# Tuning a nanobody against CutA1

The starting design is a 120-residue nanobody that finds no convincing modelled position on its target, the bacterial divalent ion tolerance protein CutA1. Every structure and every effect on binding described here comes from computation, not from measurement.

Target sequence: MTPYIQVVTTVADRTVAERLAAHLLEQRLAACVQITPCTSWYRWQGAIEQGEEMVCTVKSRRDLFPELCRAVRALHPYEVPEILASPVVDGGESYLHWLEQELRPAKED

Starting nanobody: EVQLLESGGGEVQPGGSLRLSCAASGFTIGDSAMSWYRQAPGKQREWVSVIFLDGTTLYAESVKGRFTISRDNAKNTLYLQMSSLRAEDTAVYYCAKQVGGHAGERPAYWGQGTLVTVKP

Computed backbone of the complex, before any changes:
């Protein structure tokens, strides 16, 4: 188990996704944000709905999640945004080293 | 009950200006991100602009520099100031509040729309 996480959030509009990505990178809350189009199928009030969205996959670290979550919520158009963190169980040594270098330093104590 | 009522559409010449309004009821407009969308005849609805809770704004590239989204919390009203209008801006304009966790018609509140026609 590494200290790193992948965080997923979705928005309808590419421009919103790009603004979010830029902000997270500027704040070093993310080392990388991948933006992928998708079709979401989901349940809503007893029916199956669908919509076109952009998935933002954020490469970050577990200790940054509270701040990351706040930043995403501040720039998210939805009242109940998808914000899900998944642990990075293992990864390529050089890639994980790069993630650490590009993220905010971990706090001591 | 959440309701959104758009107004201010009409016919305008190229280069002209219009101000769209969206009166909100059933919620406080300043407590939610609010968006404008538009739908031209025969096309899919497209995003135009959003104003977030903290007042930060974003615009689609096609309207950036020409449109301004704003809100008046005392009047519980969202605005879209449109200037330098072009023929391709002809559309029905909708305000929207997204309440679900994913995009779609049902997990959002939409107004009825207001038609903007930019004459050739």

Residues are numbered sequentially along each chain, not by an antibody scheme, and all substitutions are in the nanobody.

## Round 1: A103I and R106N

Making A103I and R106N in CDR3, the third binding loop, gives a poorer predicted binder than the start. The pair adds branched bulk and removes a positive charge, but neither design can be placed reliably, so contacts cannot explain the drop. The starting design stays.

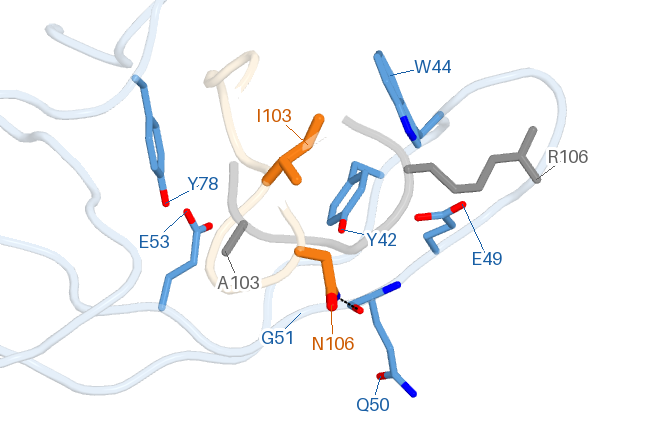
A103I and R106N, with old side chains gray, new ones orange and target residues, including Tyr42, Trp44 and Glu49, blue. The close-ups each come from a single predicted structure, whose polar contacts are dashed; some don't hold up in repeat predictions, and the text doesn't count them.

## Round 2: G101P and P107A

With G101P and P107A in CDR3, predicted affinity rises sharply. The nanobody now has a defined position: its Pro101 rests against target Tyr42 and Trp44, which its Ala107 only grazes. Proline may stiffen the loop while offering those aromatic rings a nonpolar surface, though the two substitutions cannot be credited separately. Both are carried forward.

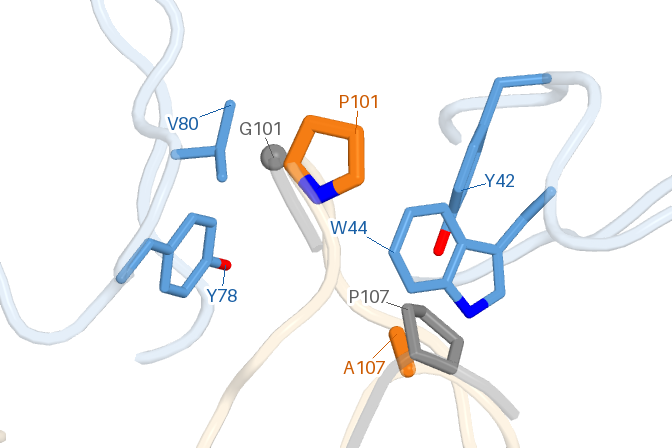
G101P and P107A with target Tyr42, Trp44, Tyr78 and Val80.

## Round 3: F52W

F52W, in CDR2, is expected to hurt relative to the best design so far. Phenylalanine lies against target Leu75, His76 and Pro77, where a helix runs into a loop. Tryptophan adds hydrogen bonds to the backbone of the first two but leaves Pro77, and nanobody Tyr37 loses its hydrogen bond to target Asp13. The larger ring may shift the fit, and Phe52 stays.

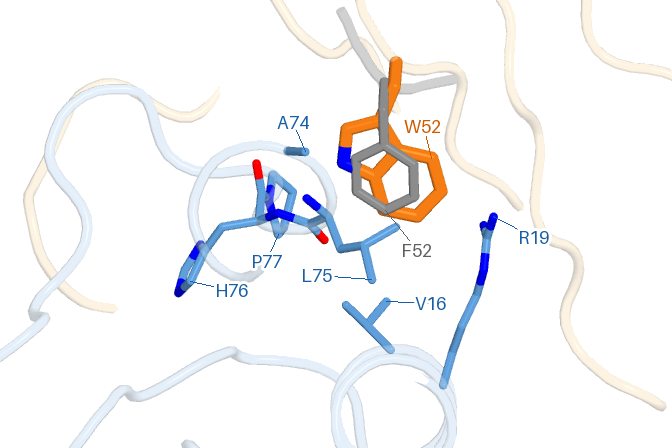
F52W beside target Leu75, His76 and Pro77.

## Round 4: L58W

L58W, also in CDR2, makes a better predicted binder. Leucine touches Thr15, Val16 and Arg19 on a target helix. Tryptophan gives up Thr15 but reaches target Leu20 and Leu75, so its broad ring seems to span a nonpolar patch between helices. Nanobody Thr56 also meets Leu75, and nanobody Gln98 gains a backbone hydrogen bond with target Glu79, although framework Lys64 comes close to the similarly charged target Arg19. L58W is kept.

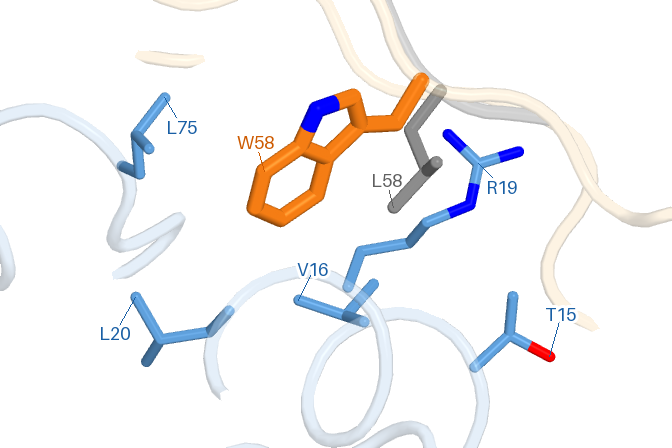
L58W among target Thr15, Val16, Arg19, Leu20 and Leu75.

## Round 5: Q98W

Q98W, in CDR3, is expected to help. Glutamine leans on target Tyr78, whereas tryptophan also covers target Ala12 and Pro77 and preserves the backbone hydrogen bond with Glu79. The backbone of nanobody Ala103 gains a hydrogen bond to Tyr78 too. Burying more nonpolar surface is the likely benefit, and Q98W joins the best design so far.

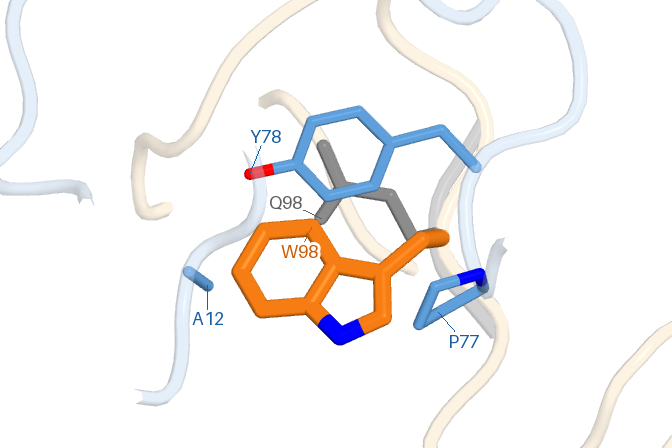
Q98W with target Ala12, Pro77 and Tyr78.

## Round 6: S32I and F52Y

Combining S32I in CDR1 with F52Y gives a much poorer predicted binder. Isoleucine reaches target Glu79, where serine has no lasting contact. Tyrosine hydrogen-bonds to the backbone of target Leu75 but, like tryptophan here, abandons Pro77. Nanobody Thr56 also loses target Leu75, and Trp58 loses target Val16 and Leu20. Loosened CDR2 packing is a plausible cause, though either substitution could be responsible. Neither is kept.

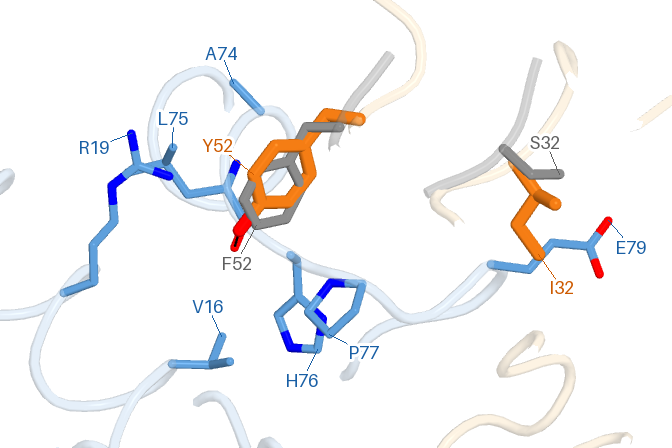
S32I and F52Y with target Leu75, His76, Pro77 and Glu79.

## Round 7: T56W and G100L

When T56W in CDR2 is paired with G100L in CDR3, predicted affinity falls steeply. Beforehand, the threonine rests on target Leu75 and the glycine skims target Trp44, Tyr78 and Val80. Afterwards the complex has no dependable arrangement. One or both larger side chains may lack room, and the pair is dropped.

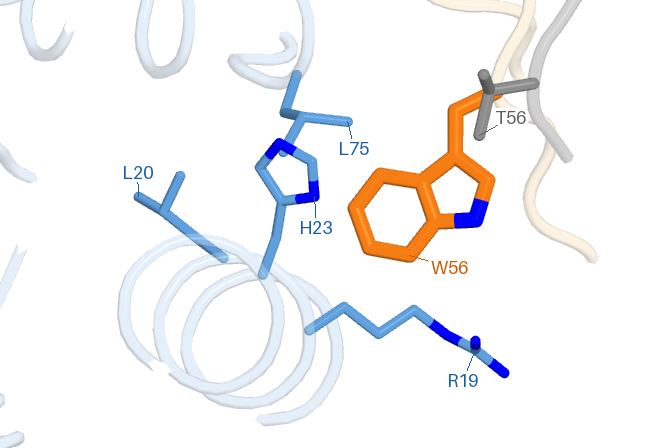
T56W near target Arg19, Leu20, His23 and Leu75.

## Round 8: W98S

W98S is expected to hurt badly. Serine still touches target Tyr78 but loses Ala12, Pro77 and the backbone hydrogen bond with Glu79. A new hydrogen bond from nanobody Ser32 to target Glu79 does not compensate. This site appears to need a large ring, so Trp98 remains.

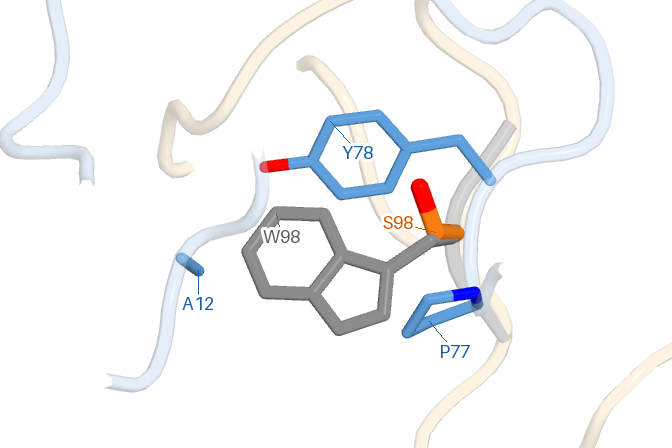
W98S with target Ala12, Pro77 and Tyr78.

## Round 9: G104K

G104K, in CDR3, yields a far poorer predicted binder. Glycine just brushes target Tyr42 and the strand from Glu49 to Gly51. Lysine presses against Tyr42, Glu49 and Gln50 without forming a salt bridge, and its neighbors suffer. Nanobody Ala103 loses its backbone hydrogen bond to Tyr42 and its contact with Gly51, while nanobody Glu105 loses its backbone hydrogen bond to Glu49. A side chain here probably pries the loop off the strand. Glycine stays.

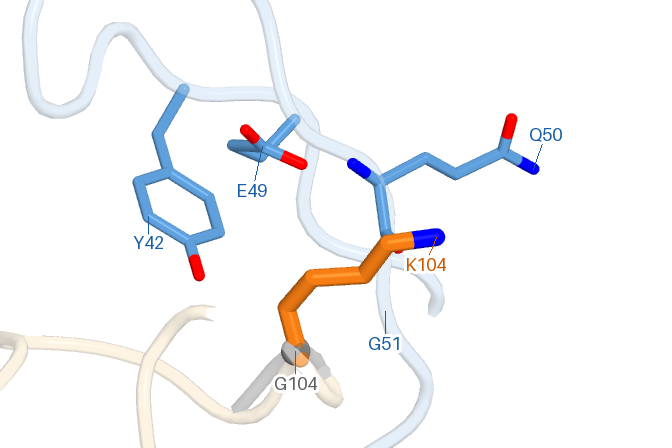
G104K beside target Tyr42, Glu49, Gln50 and Gly51.

## Round 10: W98G

With W98G, predicted affinity falls a long way. The ring that covers target Ala12, Pro77 and Tyr78 is gone, and the nanobody can no longer be placed with confidence. Together with the glutamine and serine results, this suggests that nanobody Trp98 is an anchor, and it is retained.

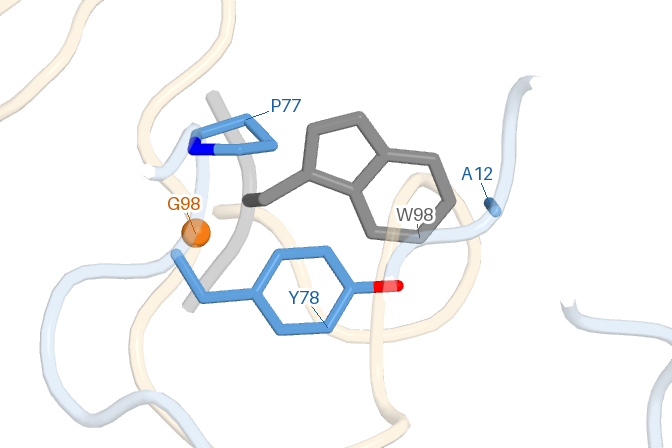
W98G with target Ala12, Pro77 and Tyr78.

## Round 11: V99R and H102E

The CDR3 pair V99R and H102E is expected to hurt greatly. Valine makes only glancing contact, but histidine hydrogen-bonds to target Thr10 and Glu53 and nestles against Ser40, Tyr42 and Glu82. The variant has no settled binding position. Glutamate could be repelled by the target's Glu53 and Glu82, though the bulky arginine may contribute too. Both are discarded.

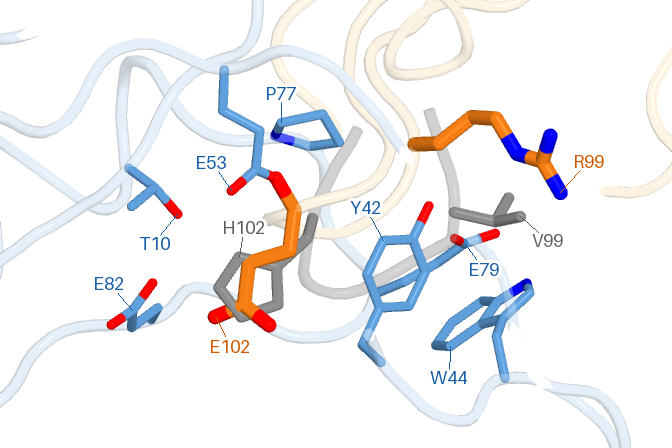
V99R and H102E with target Thr10, Tyr42, Glu53, Glu79 and Glu82.

## Round 12: F52L and A103Q

F52L with A103Q produces a much poorer predicted binder. Leucine holds target Leu75 and Pro77 but misses His76. Glutamine keeps alanine's contacts with target Ala12, Gly51 and Glu53, along with the backbone hydrogen bonds, and adds target Glu52. These modest changes do not explain so large a drop, and neither substitution is adopted.

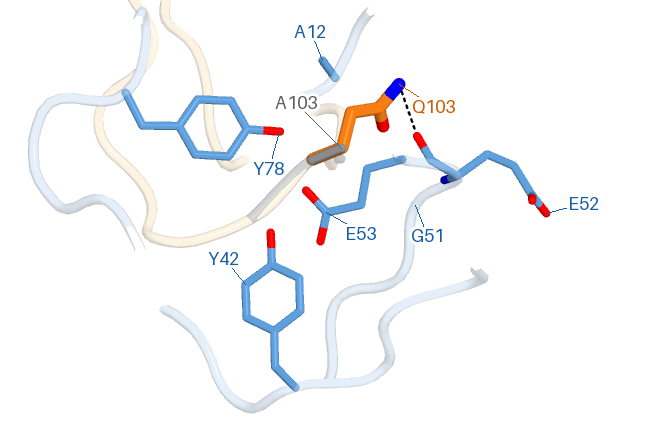
A103Q among target Ala12, Gly51, Glu52 and Glu53.

## Round 13: A107V

After A107V in CDR3, predicted affinity falls. Valine sits more fully against target Tyr42 and Trp44 than alanine does, and reaches Glu49. However, nanobody Pro101 loses target Tyr42, nanobody Ala103 loses target Gly51, and the backbone hydrogen bond from nanobody Glu105 to target Glu49 disappears. The extra bulk seems to displace more useful contacts, so alanine stays.

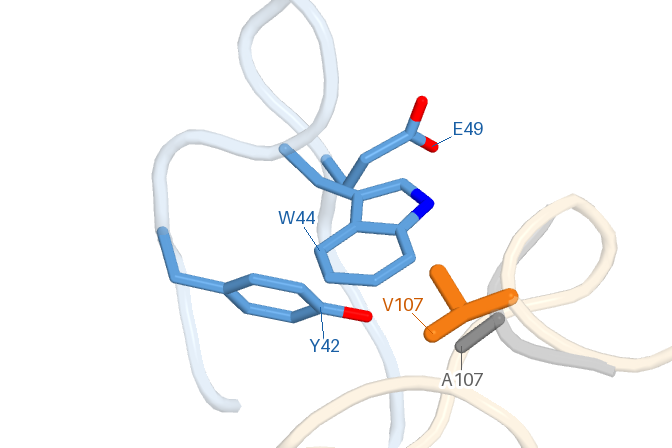
A107V with target Tyr42, Trp44 and Glu49.

## Round 14: G104R

G104R is expected to hurt severely. Arginine lies along target Glu49 and hydrogen-bonds to the backbone of Gln50, both only brushed by glycine. As with lysine, nanobody Ala103 leaves target Gly51 and nanobody Glu105 loses its bond to Glu49. Nanobody Trp98 also loses its backbone bond with target Glu79, which bonds to nanobody Ser32 instead. Crowding again seems to outweigh any charge attraction, and glycine remains.

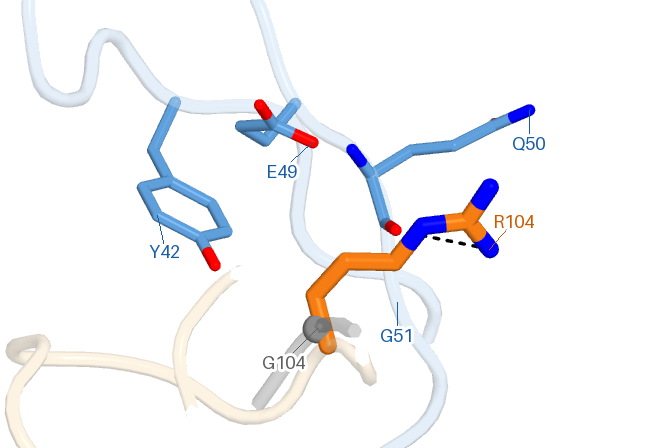
G104R beside target Tyr42, Glu49, Gln50 and Gly51.

## Round 15: H102G

H102G gives a poorer predicted binder. Glycine hardly reaches the target, forfeiting histidine's hydrogen bonds to Thr10 and Glu53. In the nanobody loop, Ala103 loses backbone bonds to target Tyr42 and Glu53, while Gly104 picks one up with Tyr42 and Pro101 meets target Val80. That rearrangement may cushion the loss, but histidine is kept.

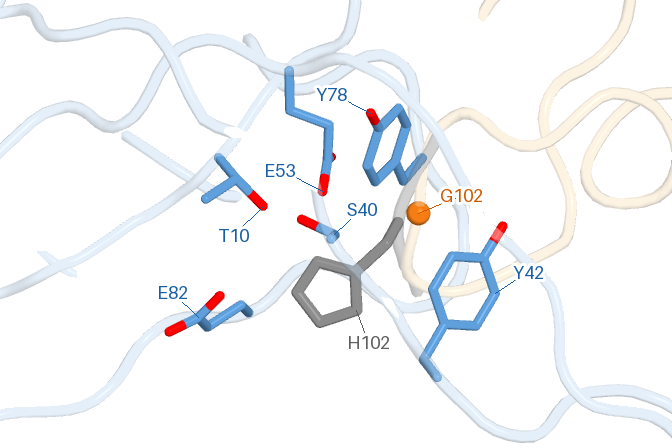
H102G with target Thr10, Ser40, Tyr42, Glu53 and Glu82.

## Round 16: Y59H

Y59H, in CDR2, leaves predicted affinity essentially unchanged. Tyrosine has only faint contact with target Thr15 and Arg19. With histidine, the backbone hydrogen-bonds to Arg19, and nanobody Lys64 is no longer close to that positive charge. Both changes look helpful, yet bring no clear gain, so the best design so far keeps tyrosine.

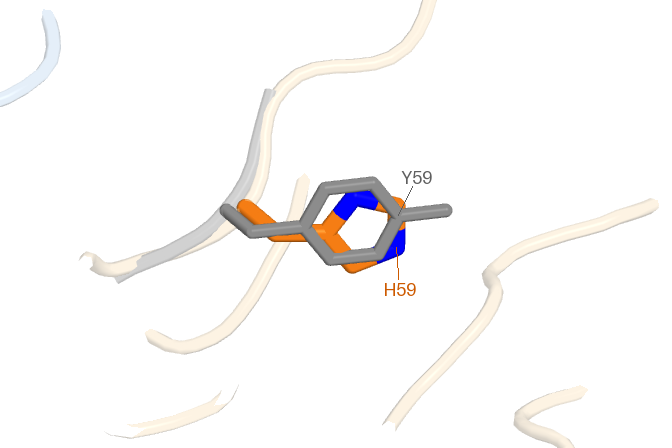
Y59H, with no target residue near enough to be drawn.

## Round 17: F52L and K97E

With F52L in CDR2 and K97E in CDR3, predicted affinity falls sharply. Beforehand, phenylalanine covers target Leu75 to Pro77 and lysine forms a salt bridge with target Glu79. The variant cannot be positioned reliably. Reversing the charge probably turns attraction into repulsion, but F52L also features in the large drop of round 12, so K97E cannot take sole blame. Neither is kept.

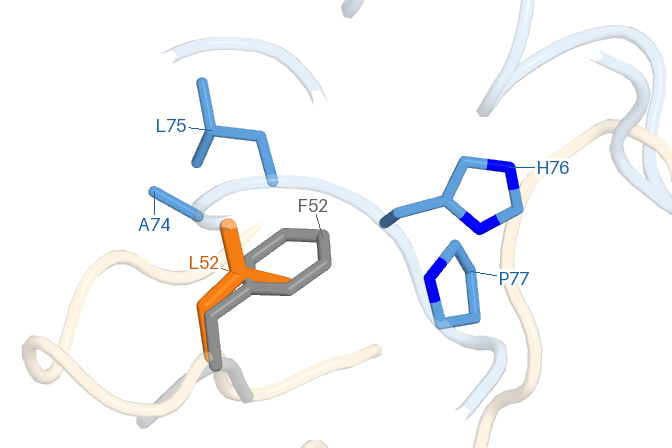
F52L laid onto the earlier design's pose, with target Ala74, Leu75, His76 and Pro77.

## What CutA1 wants from a binder

The best design overall carries L58W, Q98W, G101P and P107A. It is a far better predicted binder than the start, with a confidently modelled interface.

Final nanobody: EVQLLESGGGEVQPGGSLRLSCAASGFTIGDSAMSWYRQAPGKQREWVSVIFLDGTTWYAESVKGRFTISRDNAKNTLYLQMSSLRAEDTAVYYCAKWVGPHAGERAAYWGQGTLVTVKP

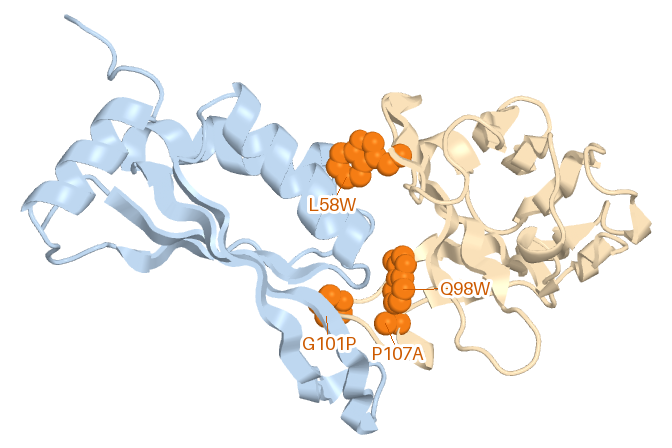
The whole final complex, with the target pale blue, the nanobody pale orange and side chains that differ from the start as orange spheres.

The predictions favor large aromatic side chains on the target's nonpolar patches: nanobody Trp58 across target Val16, Leu20 and Leu75, and nanobody Trp98 over target Ala12, Pro77 and Tyr78. At nanobody position 52 they favor phenylalanine, the only residue tried that touches all of target Leu75, His76 and Pro77.

In CDR3 they favor a closely fitting loop, with Pro101 on target Tyr42 and Trp44 and small residues at 104 and 107, and possibly 103. These seem to let the backbone hydrogen-bond to the target's strands. Polar and basic side chains meet the target's acids in the favored design: nanobody His102 pairs with Glu53, Lys97 with Glu79, Arg106 with Glu49 and Tyr37 with Asp13. Of these, only His102 is tested alone.

The predictions argue against shrinking nanobody Trp98 or His102 and, less certainly, against acidic residues at 97 or 102. They also disfavor extra bulk at 52, 104 and 107, where new local contacts come at the expense of packing and hydrogen bonds elsewhere.